# Substitutions at a nanobody interface with YoeB

The target was the bacterial endoribonuclease YoeB: MELRWSKNALKDIEYWKKTDSTKVKRIKELINNIVDSPYEGIGKPEPLRFEWTGYWSRRINSEHRLIYKYNEQYIEIVSCRYHYGK

The starting binder was a nanobody (VHH) of 118 residues: QVQLVESGGGLVQPGGSLRLSCVDSRSIFPVLSMNWYRQAPGKERELVAALIASGSTYYADSVKGRFTISRDNAKNTVYLQMRDLKPEDTAVYYCNLLYLSPDIDDPWGQGTQVTVSS

Backbone model:
Amino acid sequence: MELRWSKNALKDIEYWKKTDSTKVKRIKELINNIVDSPYEGIGKPEPLRFEWTGYWSRRINSEHRLIYKYNEQYIEIVSCRYHYGK
Amino acid sequence: QVQLVESGGGLVQPGGSLRLSCVDSRSIFPVLSMNWYRQAPGKERELVAALIASGSTYYADSVKGRFTISRDNAKNTVYLQMRDLKPEDTAVYYCNLLYLSPDIDDPWGQGTQVTVSS
Repeated sequence: MELRWSKNALKDIEYWKKTDSTKVKRIKELINNIVDSPYEGIGKPEPLRFEWTGYWSRRINSEHRLIYKYNEQYIEIVSCRYHYGK
Repeated sequence: QVQLVESGGGLVQPGGSLRLSCVDSRSIFPVLSMNWYRQAPGKERELVAALIASGSTYYADSVKGRFTISRDNAKNTVYLQMRDLKPEDTAVYYCNLLYLSPDIDDPWGQGTQVTVSS
């Protein structure tokens, strides 16, 4: 199983490291849960639609989401900031 | 307990080169990314380069083409090769690894000073 980060997700993590490290911890918890159970678990897993078909979200909090794609070869983290208001 | 030790800084003329090293004394795997930051006096710490676990790299626009991040797994060492250094690159440089474990707070080292002056 390979873990992949998009450049956007890396920028989002750096934002959280500077502004609110509790979000970094939460994102790590979500990633670990995705590895164990890609489509069930913490953060209200939901599939995305349309051009994002095949991608899923997990809630970081009420405002922010972790967007990811899973298959048997890899987990790709696409973003981990925003949702509402973006 | 993760401890990161940076080294390789110094005083260099504009156009010069330095290679920074960062050693992880407690080789805790896996990591999500291995990162170099810098902080100039009176400025916020900024991400300069990252090596993502998949092998992809990121560079800040101000250093793209001049800096190269790499890793030597046998030595548990992350490098930042800096070429064509400019006075604007003067800063304390820090490495910071983003660990997968949520129980690791990703501690910062003491940093290594890079000074570019003619």

The site on YoeB comprised a strand, running through E2, L3, R4 and W5, and the helical surface beside it. It mixed hydrophobic residues, including L10, I13, V24 and I31, with charged ones, including E14, K17, K25 and K28. In the starting model, the binder's CDR1 and CDR2 loops met the strand, its framework lay against target L10 and E14, and its CDR3 loop ran along the target from K25 to N32. Residues are numbered sequentially along each chain, without an antibody numbering scheme.

All structures and outcomes described here were computed rather than measured, and only experiments could confirm them. Each candidate was made from, and compared with, the working design, meaning the best sequence up to that point.

## CDR1 and the helical surface

The first candidate, N35Q, scored below the starting design. Binder N35 had only grazed target L10, E14 and K17, and with glutamine in its place the nanobody could not be positioned reliably. Glutamine keeps the amide but adds a methylene group, so the result suggested that there was little room for a longer side chain.

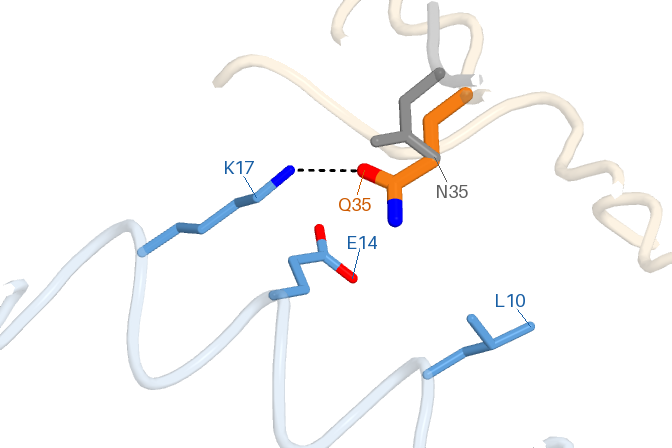
N35Q is shown with the old side chain in gray, the new one in orange, and target L10, E14 and K17 in blue. The close-ups each come from a single predicted structure, whose polar contacts are dashed; the discussion ignores those that don't recur across predictions.

P30I was predicted to be neutral and was not kept. Neither proline nor isoleucine at this CDR1 position made lasting contact with YoeB, so the new hydrophobic side chain apparently had nothing to bury itself against. Elsewhere, binder L98 gained a contact with target W5, with no evident benefit.

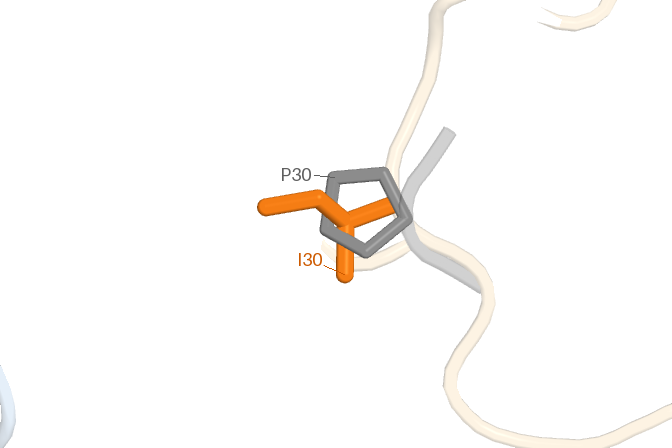
P30I is shown with no target residue near enough to be drawn.

## CDR3 along the helix bearing K25 and K28

P102D was predicted to be strongly deleterious. The binder's proline had rested against target K28 and E29 while its backbone formed a hydrogen bond to K25, whereas the aspartate variant gave no dependable model of the complex. An acid might seem suited to the nearby lysines, but it would also lie near target E29, and it lacks the ring that restrains the backbone.

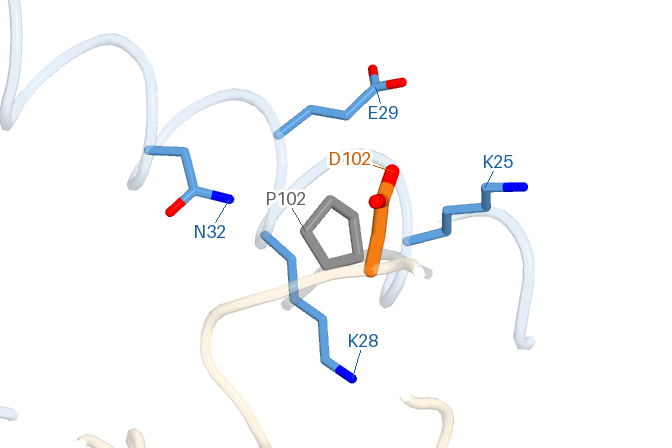
P102D is shown beside target K25, K28, E29 and N32.

P102T likewise scored far below the working design. The proline's contacts again gave way to an uncertain binding geometry. Because threonine is uncharged, repulsion could not account for both results. More probably, the proline supplied a loop shape and a packing surface that neither replacement could reproduce, and it stayed in place.

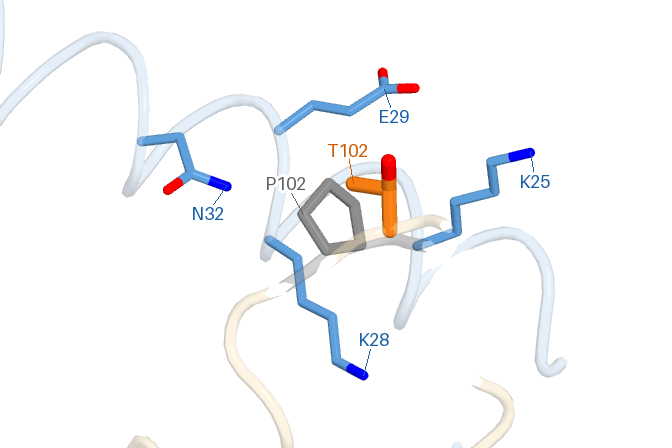
P102T appears with target K25, K28, E29 and N32.

Y99L was predicted to bind better and became the working design. Tyrosine and leucine both formed a hydrogen bond to target K28 through the backbone, and neither side chain had a steady partner on YoeB. Hydrogen bonds from binder N96 to target K17 and from the backbone of binder I104 to target K28 were actually lost. The contacts therefore did not explain the gain, which may have arisen within the loop itself.

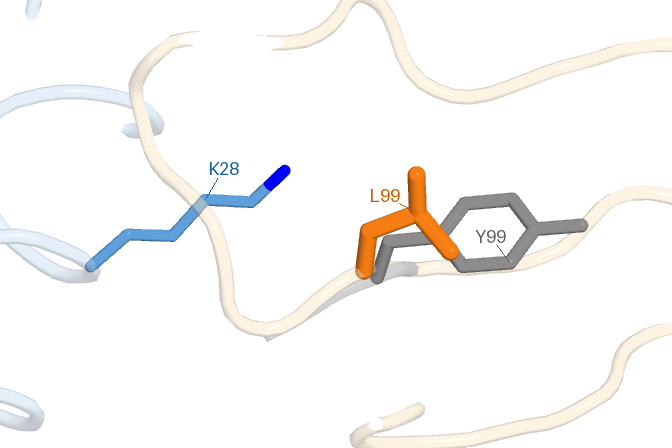
Y99L is shown next to target K28.

At the neighboring position, L98I scored below the new working design. Binder L98 had packed against target K28, but isoleucine only brushed L10, I13, K17 and K28. The two side chains are isomers, so shape was the likely cause: isoleucine branches next to the backbone, while leucine carries its branch farther out, where it could meet the target.

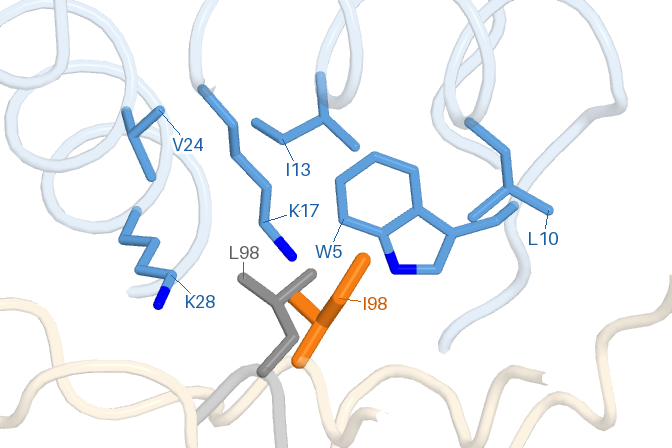
L98I is shown among target W5, L10, I13, K17, V24 and K28.

L99F was predicted to be harmful. The backbone hydrogen bond to target K28 persisted, and those made by binder N96 and I104 returned. However, binder L47 lost its packing against target E14, and binder L100 lost its packing against target I31. Both aromatic residues tried at position 99 thus came with additional hydrogen bonds, yet both scored below leucine, which showed that such bonds alone were a poor guide here.

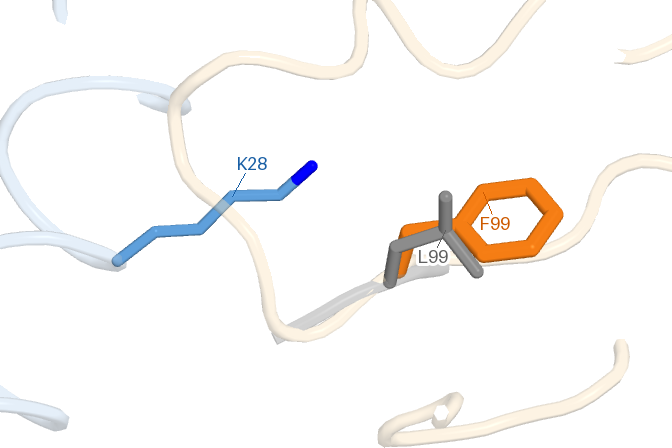
L99F appears alongside target K28.

The L98V candidate was predicted to bind far worse. Where leucine had lain against target K28, valine left the nanobody without a well-defined placement. Valine branches next to the backbone as isoleucine does, but is a carbon shorter. The larger penalty was consistent with a need for reach at this position.

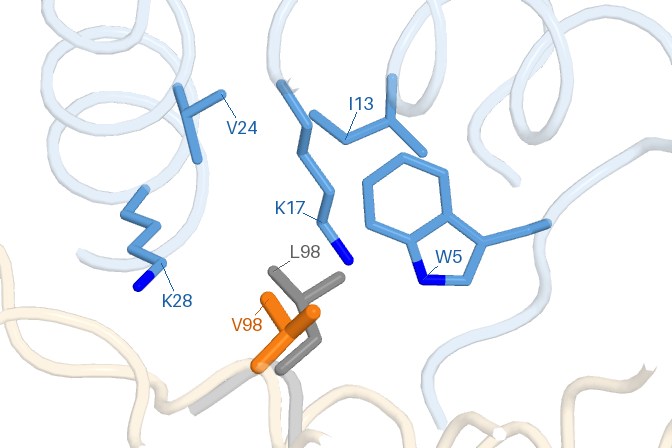
L98V is shown with target W5, I13, K17, V24 and K28.

L99Q scored far below the working design. Glutamine preserved the backbone hydrogen bond to target K28, so the direct contacts offered no explanation. One possibility was that a polar amide supported the conformation of CDR3 less well than the hydrocarbon side chain of leucine.

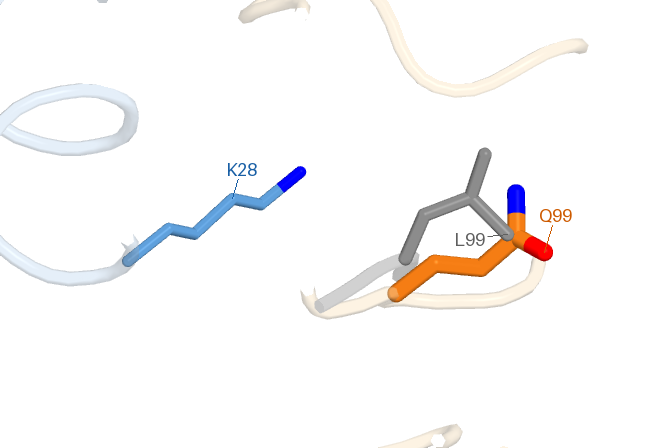
L99Q is shown near target K28.

L98F was predicted to be beneficial, and it joined Y99L in the working design. Leucine had made steady contact only with target K28, whereas phenylalanine packed against W5, I13, K17, V24 and K28. The ring appeared to fill a hollow lined by hydrophobic residues and by the lysines, whose long hydrocarbon stems offer nonpolar surface despite their charged tips. This reading fitted the whole series, in which predictions improved from valine through isoleucine and leucine to phenylalanine.

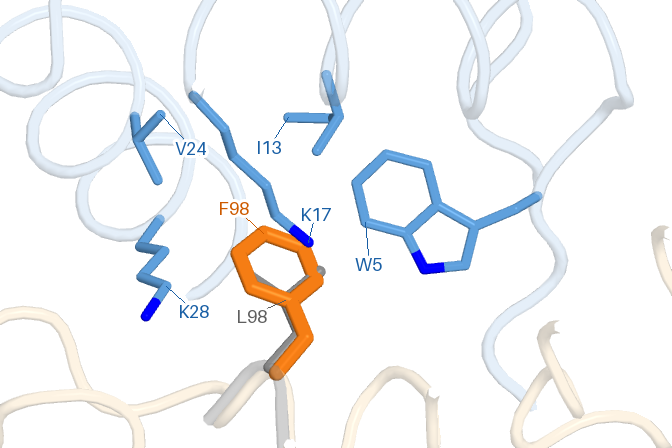
L98F is shown amid target W5, I13, K17, V24 and K28.

## Loop positions around the center of the site

In CDR2, I52L scored about level with the working design and was not adopted. Isoleucine had contacted target W5 and L10, while leucine retained only W5. The contact with L10 therefore seemed dispensable, perhaps because binder L47 and Y58 also covered that residue.

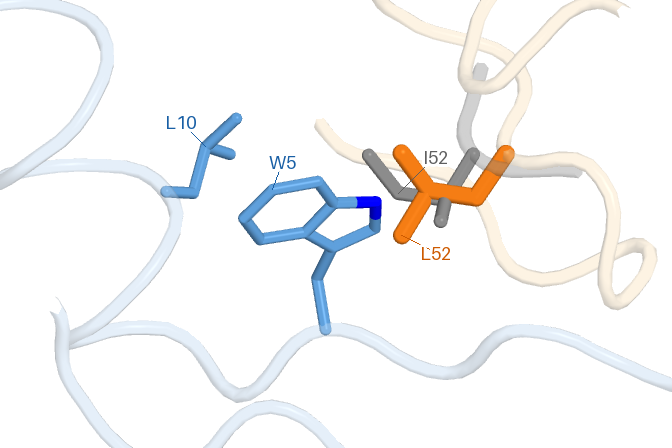
I52L is shown with target W5 and L10.

S101D was predicted to be harmless but brought no advantage, so serine remained. Both residues at this CDR3 position made only glancing contact with target K28. The aspartate formed no salt bridge, illustrating that an acid placed near a lysine does not necessarily pair with it.

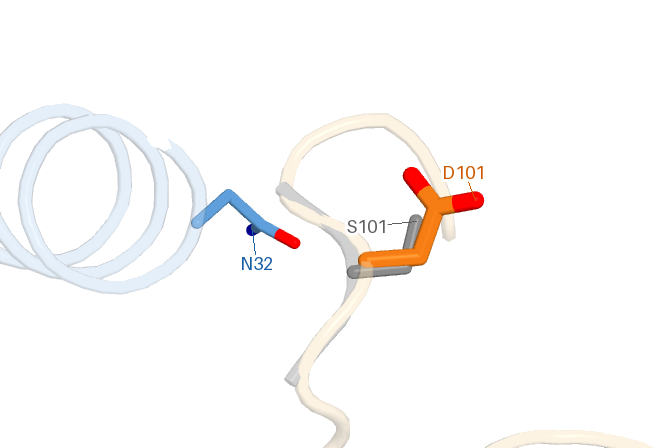
S101D appears beside target N32.

N35F was predicted to be very harmful. In the working design, binder N35 lay just within reach of target K17, and the phenylalanine variant yielded no convincing bound arrangement. Together with N35Q, this suggested that the position tolerated extra bulk poorly, whether polar or aromatic. Sparse contact with the target did not necessarily mean that there was space to fill.

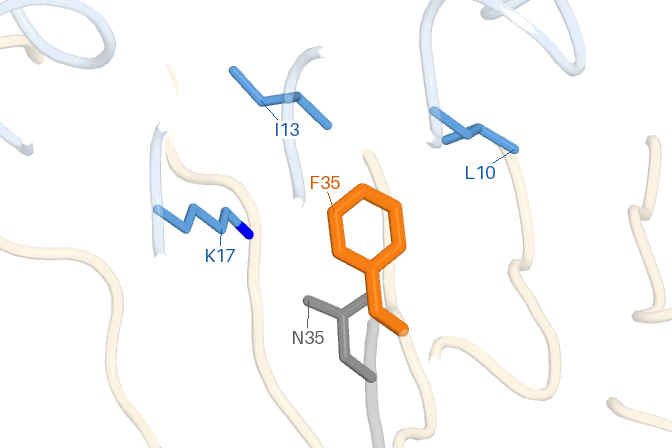
N35F is shown facing target L10, I13 and K17.

Back in CDR3, L99A scored far below the working design. The backbone hydrogen bond to target K28 was present both before and after the substitution. Trimming leucine to a methyl group may have removed packing within the binder, although the contacts with YoeB could not establish this.

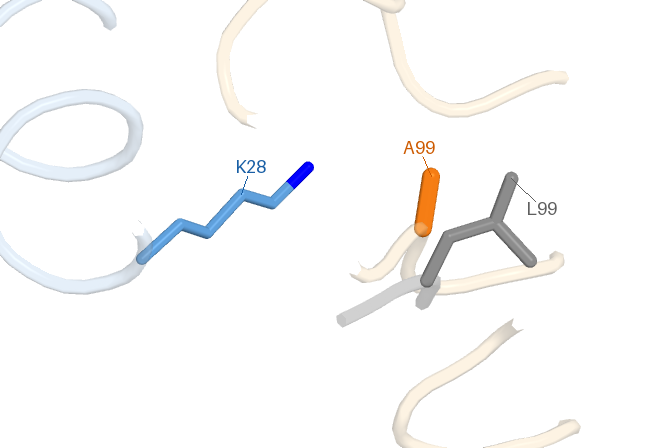
L99A is shown together with target K28.

L99G was predicted to be deleterious, though less so than L99A. Glycine also kept the backbone hydrogen bond to target K28. Since removing the side chain cost less than shortening it, size alone could not explain the behavior of position 99. Leucine was retained as the best residue tried there, for reasons that the contacts left unresolved.

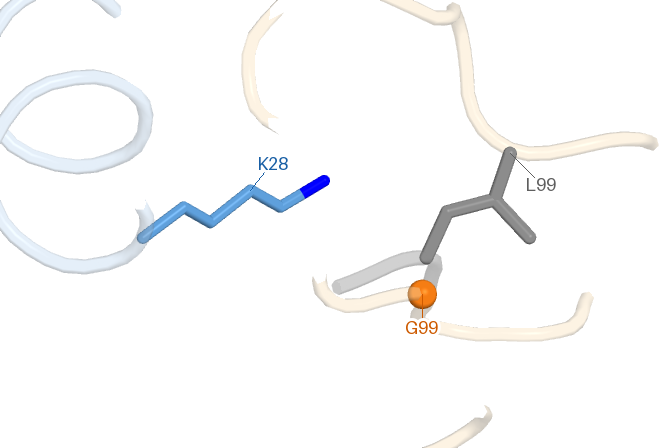
L99G appears next to target K28.

## The target strand and the neighboring helix

The CDR2 substitution S54Y made no appreciable difference to predicted binding and was not carried forward. Serine had touched target E2 and R4. Tyrosine kept those contacts, added packing against target L3 and formed a hydrogen bond to its backbone. At this edge of the site, the added interactions may have been offset by the cost of immobilizing a large side chain and displacing water.

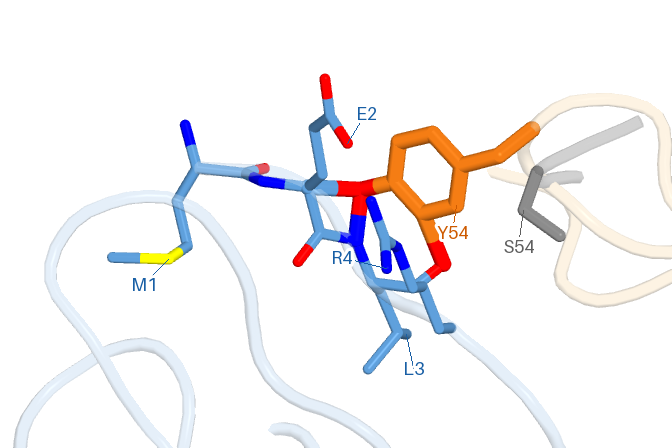
S54Y is shown along target M1, E2, L3 and R4.

S101N was predicted to be neutral, leaving the working design unchanged. Asparagine, like serine, merely skimmed target K28. With serine, aspartate and asparagine all scoring alike, this CDR3 position appeared indifferent to the choice among these small polar residues.

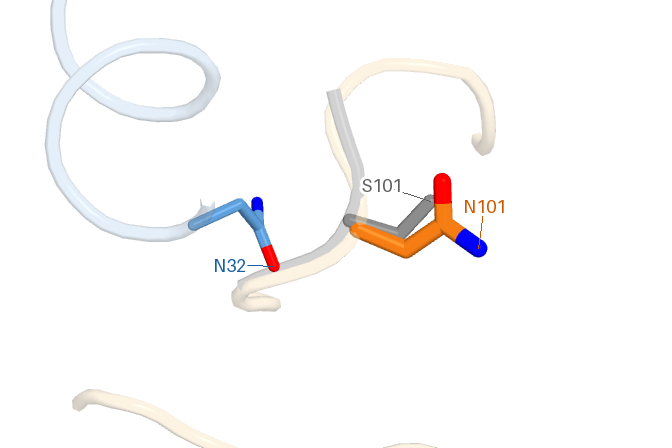
S101N is shown near target N32.

In CDR1, L32F was predicted to bind worse. Phenylalanine kept the leucine's contacts with target L3 and W5 and extended to K28 and I31. At the same time, binder L100 lost its packing against target I31 and N32. The ring probably intruded on surface that CDR3 already occupied, so that one loop gained contacts at the expense of another.

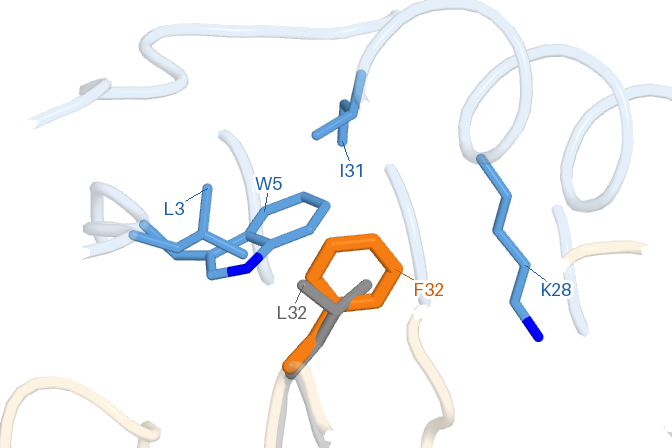
L32F is shown with target L3, W5, K28 and I31.

L32I was predicted to be helpful and entered the working design. Isoleucine lay against target L3 and W5 just as leucine had, so no new partner accounted for the improvement. Its different branching may have fitted the strand more closely without the crowding inferred for phenylalanine. The same exchange had been harmful at position 98, showing how much the effect of a conservative substitution depended on its surroundings.

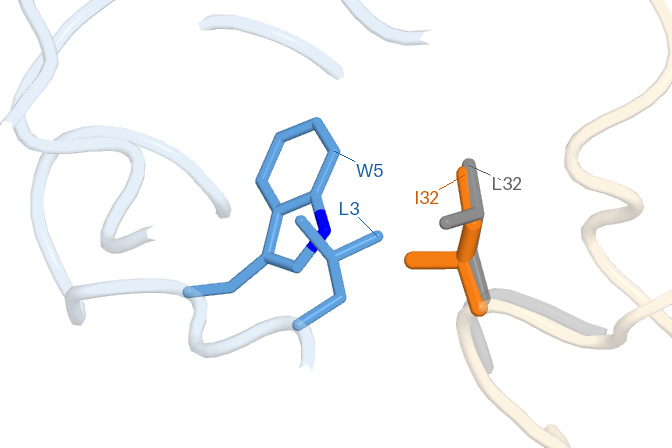
L32I is shown against target L3 and W5.

## The assembled interface

The best design overall carried L32I/L98F/Y99L: QVQLVESGGGLVQPGGSLRLSCVDSRSIFPVISMNWYRQAPGKERELVAALIASGSTYYADSVKGRFTISRDNAKNTVYLQMRDLKPEDTAVYYCNLFLLSPDIDDPWGQGTQVTVSS

It scored far above the starting nanobody, and its interface was modelled with confidence. All three retained substitutions introduced hydrophobic side chains, but only L98F visibly broadened contact with YoeB.

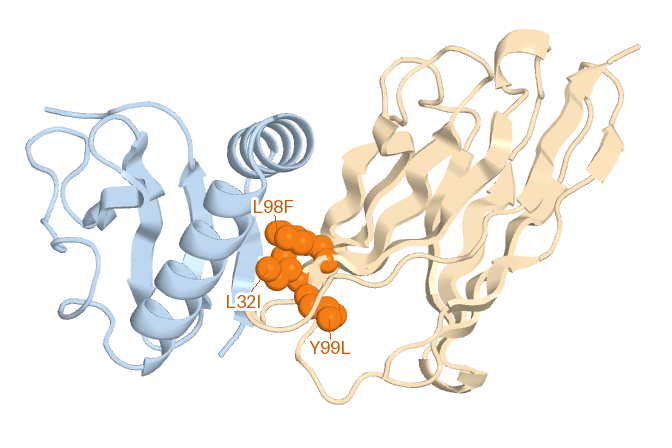
The whole final complex is shown with the target in pale blue, the binder in pale orange, and the side chains of L32I/L98F/Y99L as orange spheres.

## What YoeB wants from a binder

The predictions favored a hydrophobic center with closely matched shapes. Binder position 98 did best with an aromatic ring that reached target W5, I13 and V24 as well as K17 and K28. Position 32 did best with a medium-sized aliphatic residue, isoleucine, against target L3 and W5. In CDR3, the models preferred leucine at 99 and proline at 102, whose backbones formed hydrogen bonds to target K28 and K25, respectively.

Other parts of the modelled interface were never varied, so their preferences remained untested. Binder L100 packed against target I31 and N32, and binder L47 and Y58 covered target L10. Binder Y37 formed hydrogen bonds to target E14 and K17, while binder D103 and D106 made salt bridges with target K25 and K28, respectively. Binder K64 lay close to target K7, a possible source of repulsion.

The predictions disfavored isoleucine or valine at binder position 98, the larger residues tried at 35, phenylalanine at 32, and every alternative tried for L99 or P102. Substitutions at 30, 52, 54 and 101 changed little. Overall, they favored filling the hollow beside target W5 while preserving the packing and backbone contacts of CDR3 along the helix.